A tryptophan on a β-strand, just beyond a run of alanines and leucines, was the landmark of this site on a 4'-phosphopantetheinyl transferase superfamily protein from Comamonas. Its broad ring offered a flat, largely nonpolar surface to an 82-residue minibinder.

Target sequence: MHISNQRNEAPQLWLHGERLSQPFCSISHTPGLALLAWHDGGSVGVDIQAVNEGVSRHELRAVAQIFLAPNTAQALDGIALDALFFKAFASAWAAQEARLKCAGVGLVEWSVKLEASLACLHCTPVALADGYAAAVAWHLR

Starting binder: VYDDDDEIIETEAFKYQFGGVTVYRYRLRSRSADDDDDDDDEEVVSIFIARDNFPEDDDDGEVTIAKILYFFLYFLRLFFFQ

A model of the two together, with the target as the first chain:
Amino acid sequence: MHISNQRNEAPQLWLHGERLSQPFCSISHTPGLALLAWHDGGSVGVDIQAVNEGVSRHELRAVAQIFLAPNTAQALDGIALDALFFKAFASAWAAQEARLKCAGVGLVEWSVKLEASLACLHCTPVALADGYAAAVAWHLR
Amino acid sequence: VYDDDDEIIETEAFKYQFGGVTVYRYRLRSRSADDDDDDDDEEVVSIFIARDNFPEDDDDGEVTIAKILYFFLYFLRLFFFQ
């Protein structure tokens, strides 16, 4: 088994001359933590986000309105306590990034067409220590 | 509330320590309630969380990523390719 890493491409794993490329594995990391997701039955994506309270809530709300599903963005906007907002934003962002990685799609603005293309994916949070949010997404068969 | 009753997600957690790295493995097992009767083909997603003093990016990110990938390659041999 070996890893190939080409510029502007996700890392690829090789076993006995066969490529175990995405979507069979997905890696995400931040200082101090690295996640690897492995799925032998289909595609997978994983993402970790540090909870960042250094960006204004107003700015993150604007980002959510562009890139996240409308219902998700509306739910975030309804959170009164700032600490809960920042954590919920990181969680929603990690879930979206994991789904996009699972589908092999780069970051794009939300649309009905995008959401339809992601509808077959499962996604669940990954429990981590405080200050982080992570999610994994996968396709069953 | 989601009505996805035909899928069961089971979680198993393992802890492993190798050198200065603590690795947590979470296995997510899901079973399709499809019409196929293939119990041997369970779908398993494994999530490995390596907690370490991976150096912050004092170089380009490619070097740091390579160290992470090398560690995971070695670690995967312990669990999938004994």

All structures were computed, so every effect on binding is a prediction rather than a measurement. Each design was compared with the baseline, the best binder up to that point. Residues belong to the binder unless labelled as the target's.

## Design 1: Positions 47 and 69

Ile47Val with Leu69Ile scored above the starting binder and became the baseline. The start had no reliable placement on the target. Now Val47, on strand 3, rested against target Leu35, Ala37, Val126 and Val136, while Ile69, on the helix, met target Ile3, Asn5 and Ile27. Both swaps preserved hydrophobic character, suggesting a better fit of shape, though neither was tested alone.

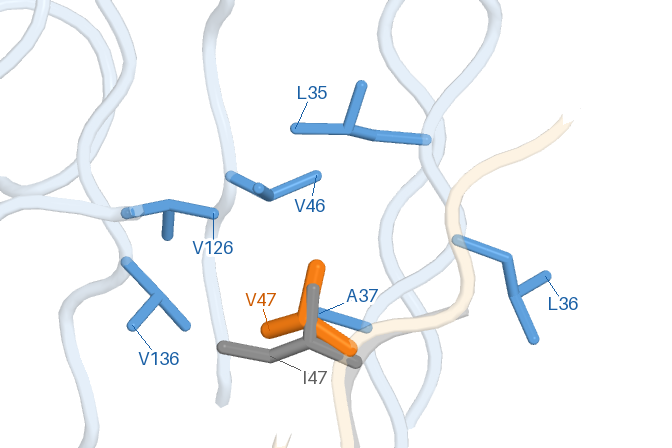
Ile47Val near target Leu35, Leu36, Ala37, Val126 and Val136, with the old side chain gray, the new orange and target residues blue. In every panel, a dashed line is a polar contact in that particular model; the text follows the consensus of the predictions, so the two can differ.

## Design 2: Position 28

Leu28Val left predicted binding essentially unchanged and was not kept. This strand 2 side chain stayed against target Trp138 and exchanged target His122 for Leu140, apparently an even trade.

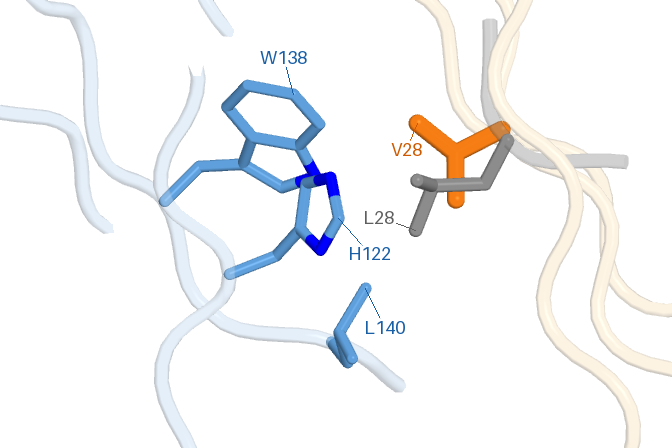
Leu28Val beside target His122, Trp138 and Leu140.

## Design 3: Positions 48 and 72

Phe48Asn with Phe72Gly scored below the baseline. Phe48, on strand 3, had lain against target Leu36 and hydrogen-bonded to it backbone to backbone, while Phe72, on the helix, had covered target Ala34, Leu35 and Leu36. Without these rings the binder had no dependable docking position. A small polar amide and a glycine probably could not replace so much nonpolar surface.

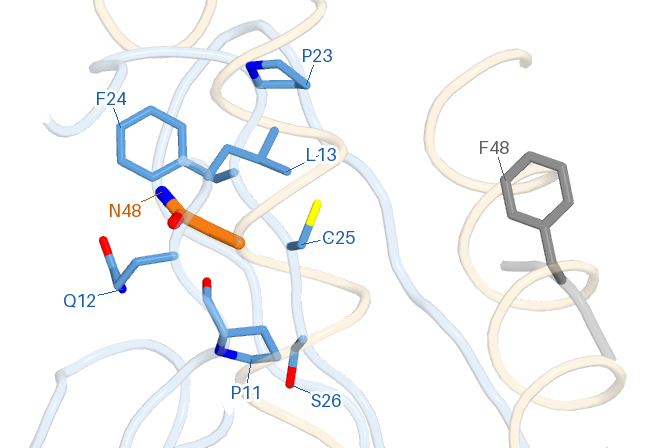
Phe48Asn laid onto the earlier pose, with target Pro11 to Leu13 and Pro23 to Ser26.

## Design 4: Positions 45 and 64

With Val45Ile and Thr64Leu, predicted binding improved, and both were carried forward. Ile45, on strand 3, retained valine's partners, target His39 and Trp138. On the helix, Thr64 had only grazed target His29, whereas the larger, nonpolar leucine reached target Gly32, Leu33 and Ala34.

The binder also shifted: Ile68 gained target Leu35 and Leu36, and Phe72 gained target Trp38, while Tyr26 and Leu28 gave up contacts. A better-seated helix may explain the gain, but either swap could have contributed.

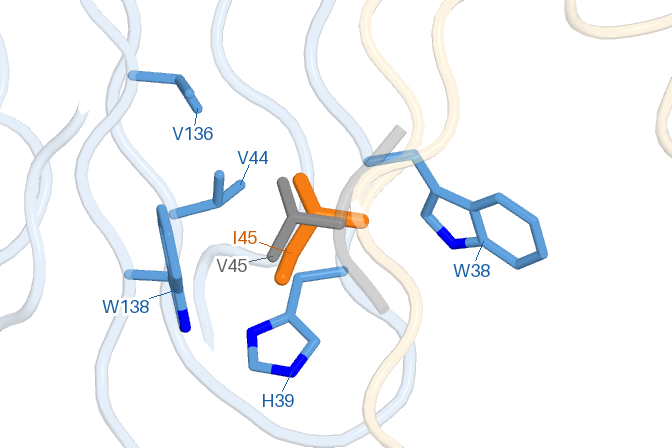
Val45Ile among target Trp38, His39, Val44, Val136 and Trp138.

## Design 5: Position 3

Asp3Asn scored about level with the baseline, which stayed in place. Neither residue in this loop position held a lasting contact with the target, so the charge seemed unimportant, although Glu43 newly touched target His39.

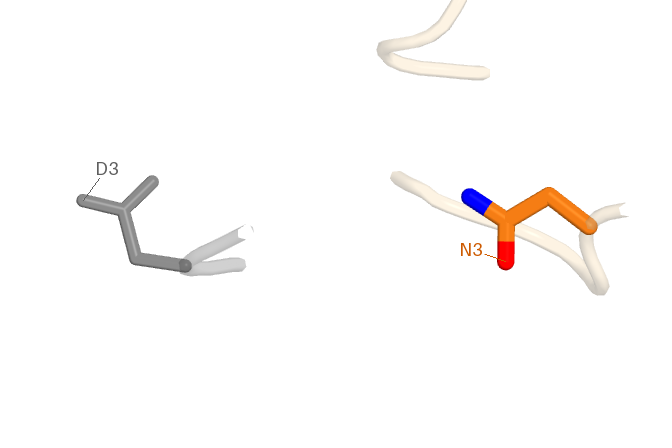
Asp3Asn, with the old binder laid onto the new pose and no target residue close enough to draw.

## Design 6: Positions 47, 48 and 69

Combining Val47Ala, Phe48Ala and Ile69Thr reduced predicted binding. Val47 had touched target Leu35, Val126 and Val136, Phe48 had paired with target Leu36, and Ile69 had met target Ile3 and Ile27. The binder now sat differently, and none of the replacements engaged the target consistently. Shrinking these hydrophobic side chains together probably removed the packing that held strand and helix in place.

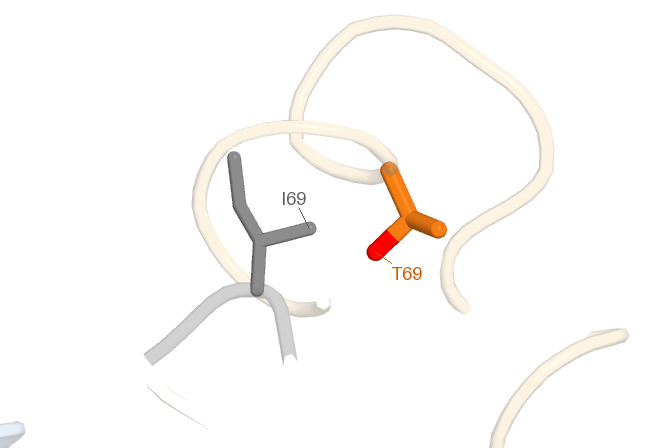
Ile69Thr, with the old binder superimposed on the new pose and no target residue within drawing range.

## Design 7: Positions 7 and 68

Glu7Gln with Ile68Tyr scored below the baseline. On strand 1, Gln7 lost glutamate's faint contact with target His122. On the helix, Ile68 had covered target Ala34, Leu35 and Leu36; tyrosine instead met target Leu33 and Ala34 and hydrogen-bonded to the backbone of target Gly32. Leu64 lost those very partners, suggesting that the bulky ring had displaced its neighbor. A new hydrogen bond need not repay lost packing.

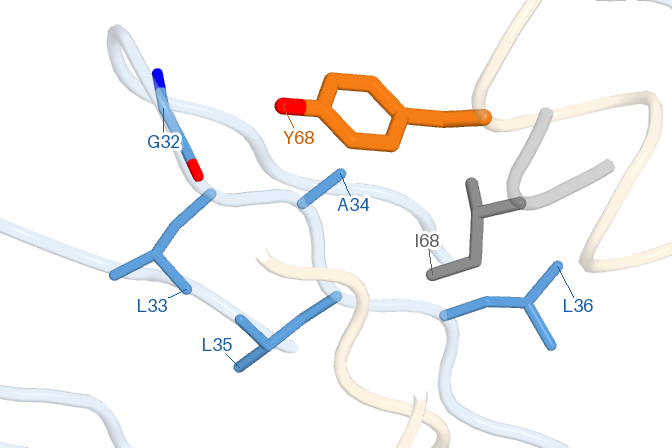
Ile68Tyr alongside target Gly32 through Leu36.

## Design 8: Position 76

Leu76Thr alone reduced predicted binding. Leucine had reached from the helix to target Trp38, but threonine merely brushed target Leu15, and Phe75 also lost the tryptophan. The shorter, more polar side chain was probably a poor cover for that ring.

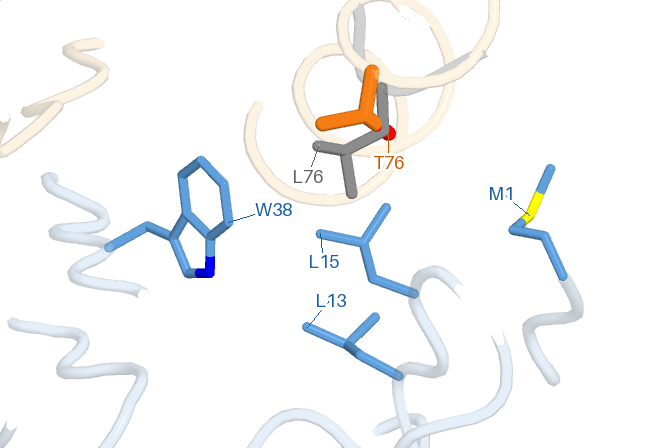
Leu76Thr near target Met1, Leu13, Leu15 and Trp38.

## Design 9: Position 76 again

After Leu76Met, predicted binding was about the same, and leucine stayed. Methionine preserved the contact with target Trp38 and added target Met1. Phe75 again lost the tryptophan, so threonine's penalty more likely arose at position 76 itself, where a long nonpolar side chain seemed to matter.

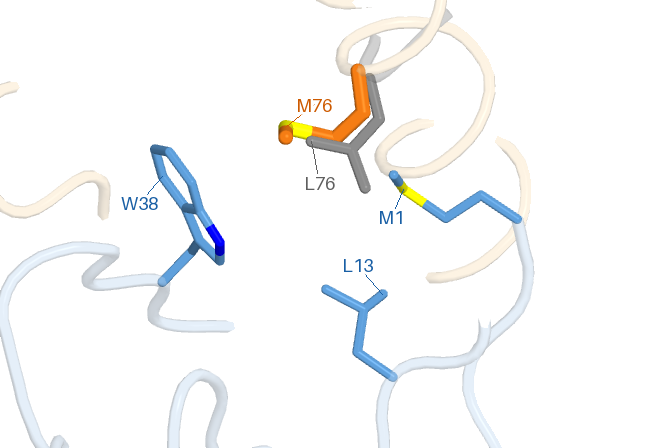
Leu76Met near target Met1, Leu13 and Trp38.

## Design 10: Positions 7 and 64

Glu7Tyr with Leu64Met scored far below the baseline. Tyr7 leaned on target Leu140, where glutamate had skimmed target His122. Met64 gave up leucine's hold on target Gly32, Leu33 and Ala34 and scarcely reached target His29. Ile68 also lost target Leu35 and Leu36, and Phe75 lost target Trp38. The helix appeared to have loosened, perhaps because flexible methionine fitted less well than branched leucine, though the tyrosine may have shared the blame.

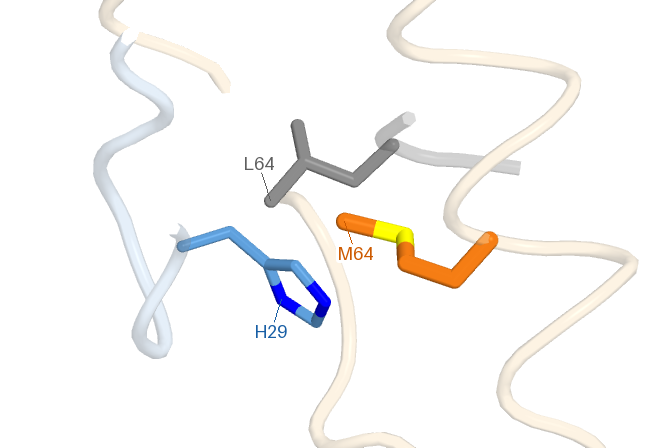
Leu64Met near target His29, with the old binder laid onto the new pose.

## Design 11: Position 46

Ser46Asn improved predicted binding and entered the baseline. Serine, on strand 3, already shared a backbone hydrogen bond with target Trp38. Asparagine kept it and also packed against that residue, so its extra reach plausibly accounted for the gain. Elsewhere, Ser30 picked up target Trp138 and Val47 lost target Leu35.

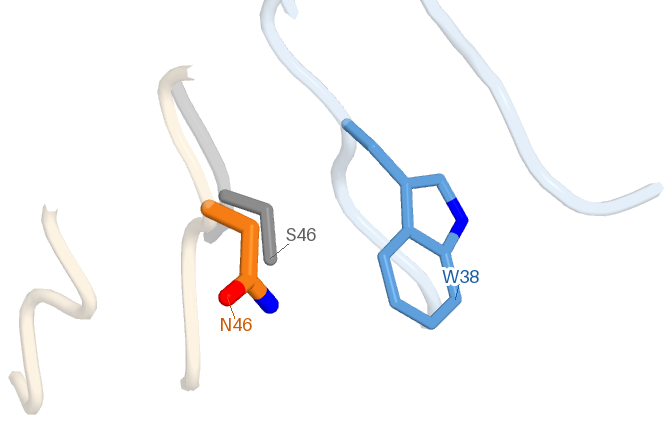
Ser46Asn beside target Trp38.

## Design 12: Positions 3 and 66

Asp3Asn with Ala66Glu left predicted binding roughly unchanged, and neither was retained. Asn3 came into glancing contact with target Leu121 and His122, while helix position 66 had no stable target partner before or after, which may explain its tolerance of charge. Glu7 lost a hydrogen bond to target His122, and Leu64 lost target Ala34, without evident cost.

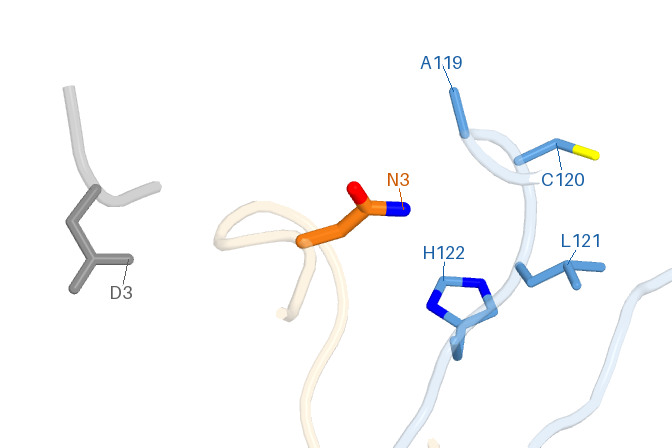
Asp3Asn near target Ala119 through His122, with the old binder laid onto the new pose.

## Design 13: Positions 7, 68 and 80

Together, Glu7Val, Ile68Leu and Phe80Leu scored above the baseline and were all adopted. Val7 still touched target His122, but without glutamate's hydrogen bond. Leu68 kept isoleucine's partners, target Ala34, Leu35 and Leu36. Near the helix end, Leu80 lost phenylalanine's contact with target Trp38. These contacts did not explain the improvement, and no single swap could be credited.

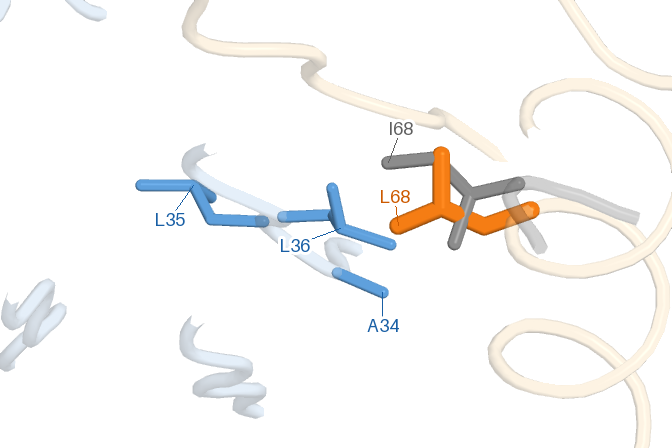
Ile68Leu against target Ala34, Leu35 and Leu36.

## Design 14: Positions 28, 45 and 64

Leu28Val, Ile45Met and Leu64Gln sharply reduced predicted binding. Val28 traded marginal contacts with target Thr124 and Val136 for target Trp138. Met45 kept target His39 and Trp138 and added target Val44 and Val136. Gln64, however, held only target Gly32, losing target Leu33 and Ala34, and Ile9, Ser30 and Ile69 also lost contacts.

Leu28Val had been neutral on an earlier baseline, so suspicion fell on the other swaps. A polar amide seemed ill suited to the nonpolar patch facing position 64, but a penalty from Met45 remained possible.

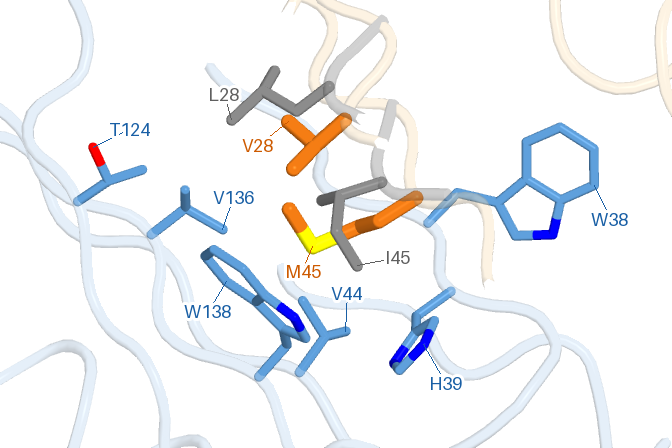
Ile45Met and Leu28Val among target Trp38, His39, Val44, Thr124, Val136 and Trp138.

## Design 15: Positions 1 and 48

Val1Gln with Phe48Leu scored far below the baseline. At the chain's tip, Gln1 lost a slight touch on target Thr72. Leu48 maintained the backbone hydrogen bond with target Leu36, but its packing moved from that residue to target Trp38. Leu76 switched from that tryptophan to target Pro23, Leu73 lost target His2, and Ile9 lost target Thr124. The smaller side chain at 48 may have unsettled the surrounding packing despite being hydrophobic.

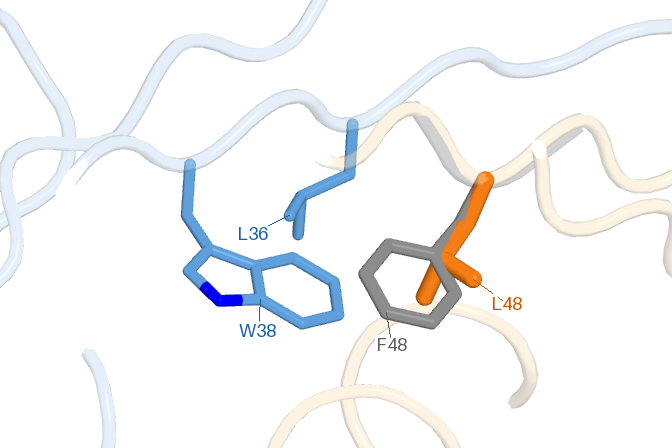
Phe48Leu beside target Leu36 and Trp38.

## Design 16: Position 3 again

Asp3Asn, tried on the newer baseline, made no appreciable difference to predicted binding and was set aside. Neither the acid nor the amide found a persistent target partner.

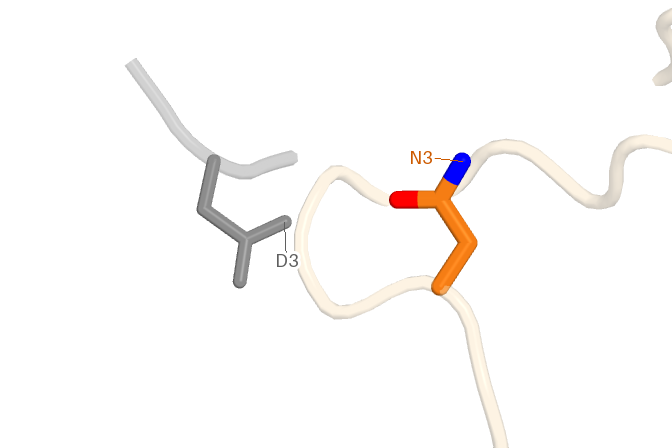
Asp3Asn, with the old binder overlaid on the new pose and no target residue near enough to show.

## Design 17: Position 1

Val1Gln by itself scored on a par with the baseline and was not kept. Valine's light contact with target Thr72 vanished without apparent consequence. This pointed to Phe48Leu as the main cause of the large drop in design 15.

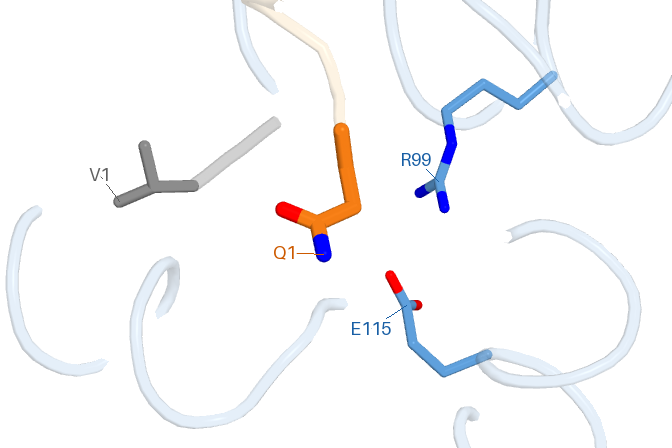
Val1Gln near target Arg99 and Glu115, with the old binder laid onto the new pose.

## The resulting binder

Design 13 was the best overall, scoring far above the start with a confidently predicted interface. It carried Glu7Val, Val45Ile, Ser46Asn, Ile47Val, Thr64Leu, Ile68Leu, Leu69Ile and Phe80Leu.

Final sequence: VYDDDDVIIETEAFKYQFGGVTVYRYRLRSRSADDDDDDDDEEVINVFIARDNFPEDDDDGEVLIAKLIYFFLYFLRLFLFQ

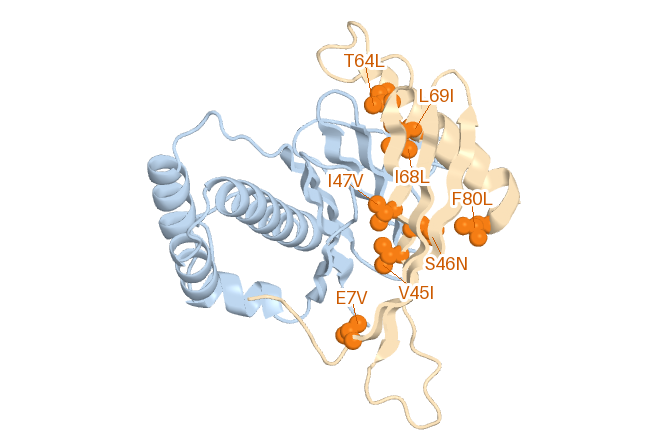
The final complex, with the target pale blue, the binder pale orange and side chains that differ from the start as orange spheres.

The predictions favored a binder strand paired with the target's, here through backbone hydrogen bonds from Asn46, Phe48, Ala50 and Asp52 to target Trp38, Leu36, Ala34 and Gly32, respectively. Along that strand they preferred phenylalanine at 48, over target Leu36, and asparagine rather than serine at 46, against target Trp38. Branched hydrophobic residues at 45 and 47 met target Trp138, Val126 and Val136, though their support came only from combined swaps.

Beside the strand, the predictions favored a nonpolar helix face: Leu64 and Leu68 over target Gly32 to Leu36, Ile69 against target Ile3 and Ile27, Phe72 across target Leu36 and Trp38, and leucine or methionine at 76 on that tryptophan. Of these helix positions, only 76 was varied alone. Positions 1, 3 and 66 tolerated the swaps tried, as did 28 when changed alone.

For predicted binding, the clearest things to avoid were losing the ring at 48 and placing a short polar residue at 76. Combined swaps also cautioned against methionine or glutamine at 64, tyrosine at 68, and small or polar replacements at 47, 69 and 72.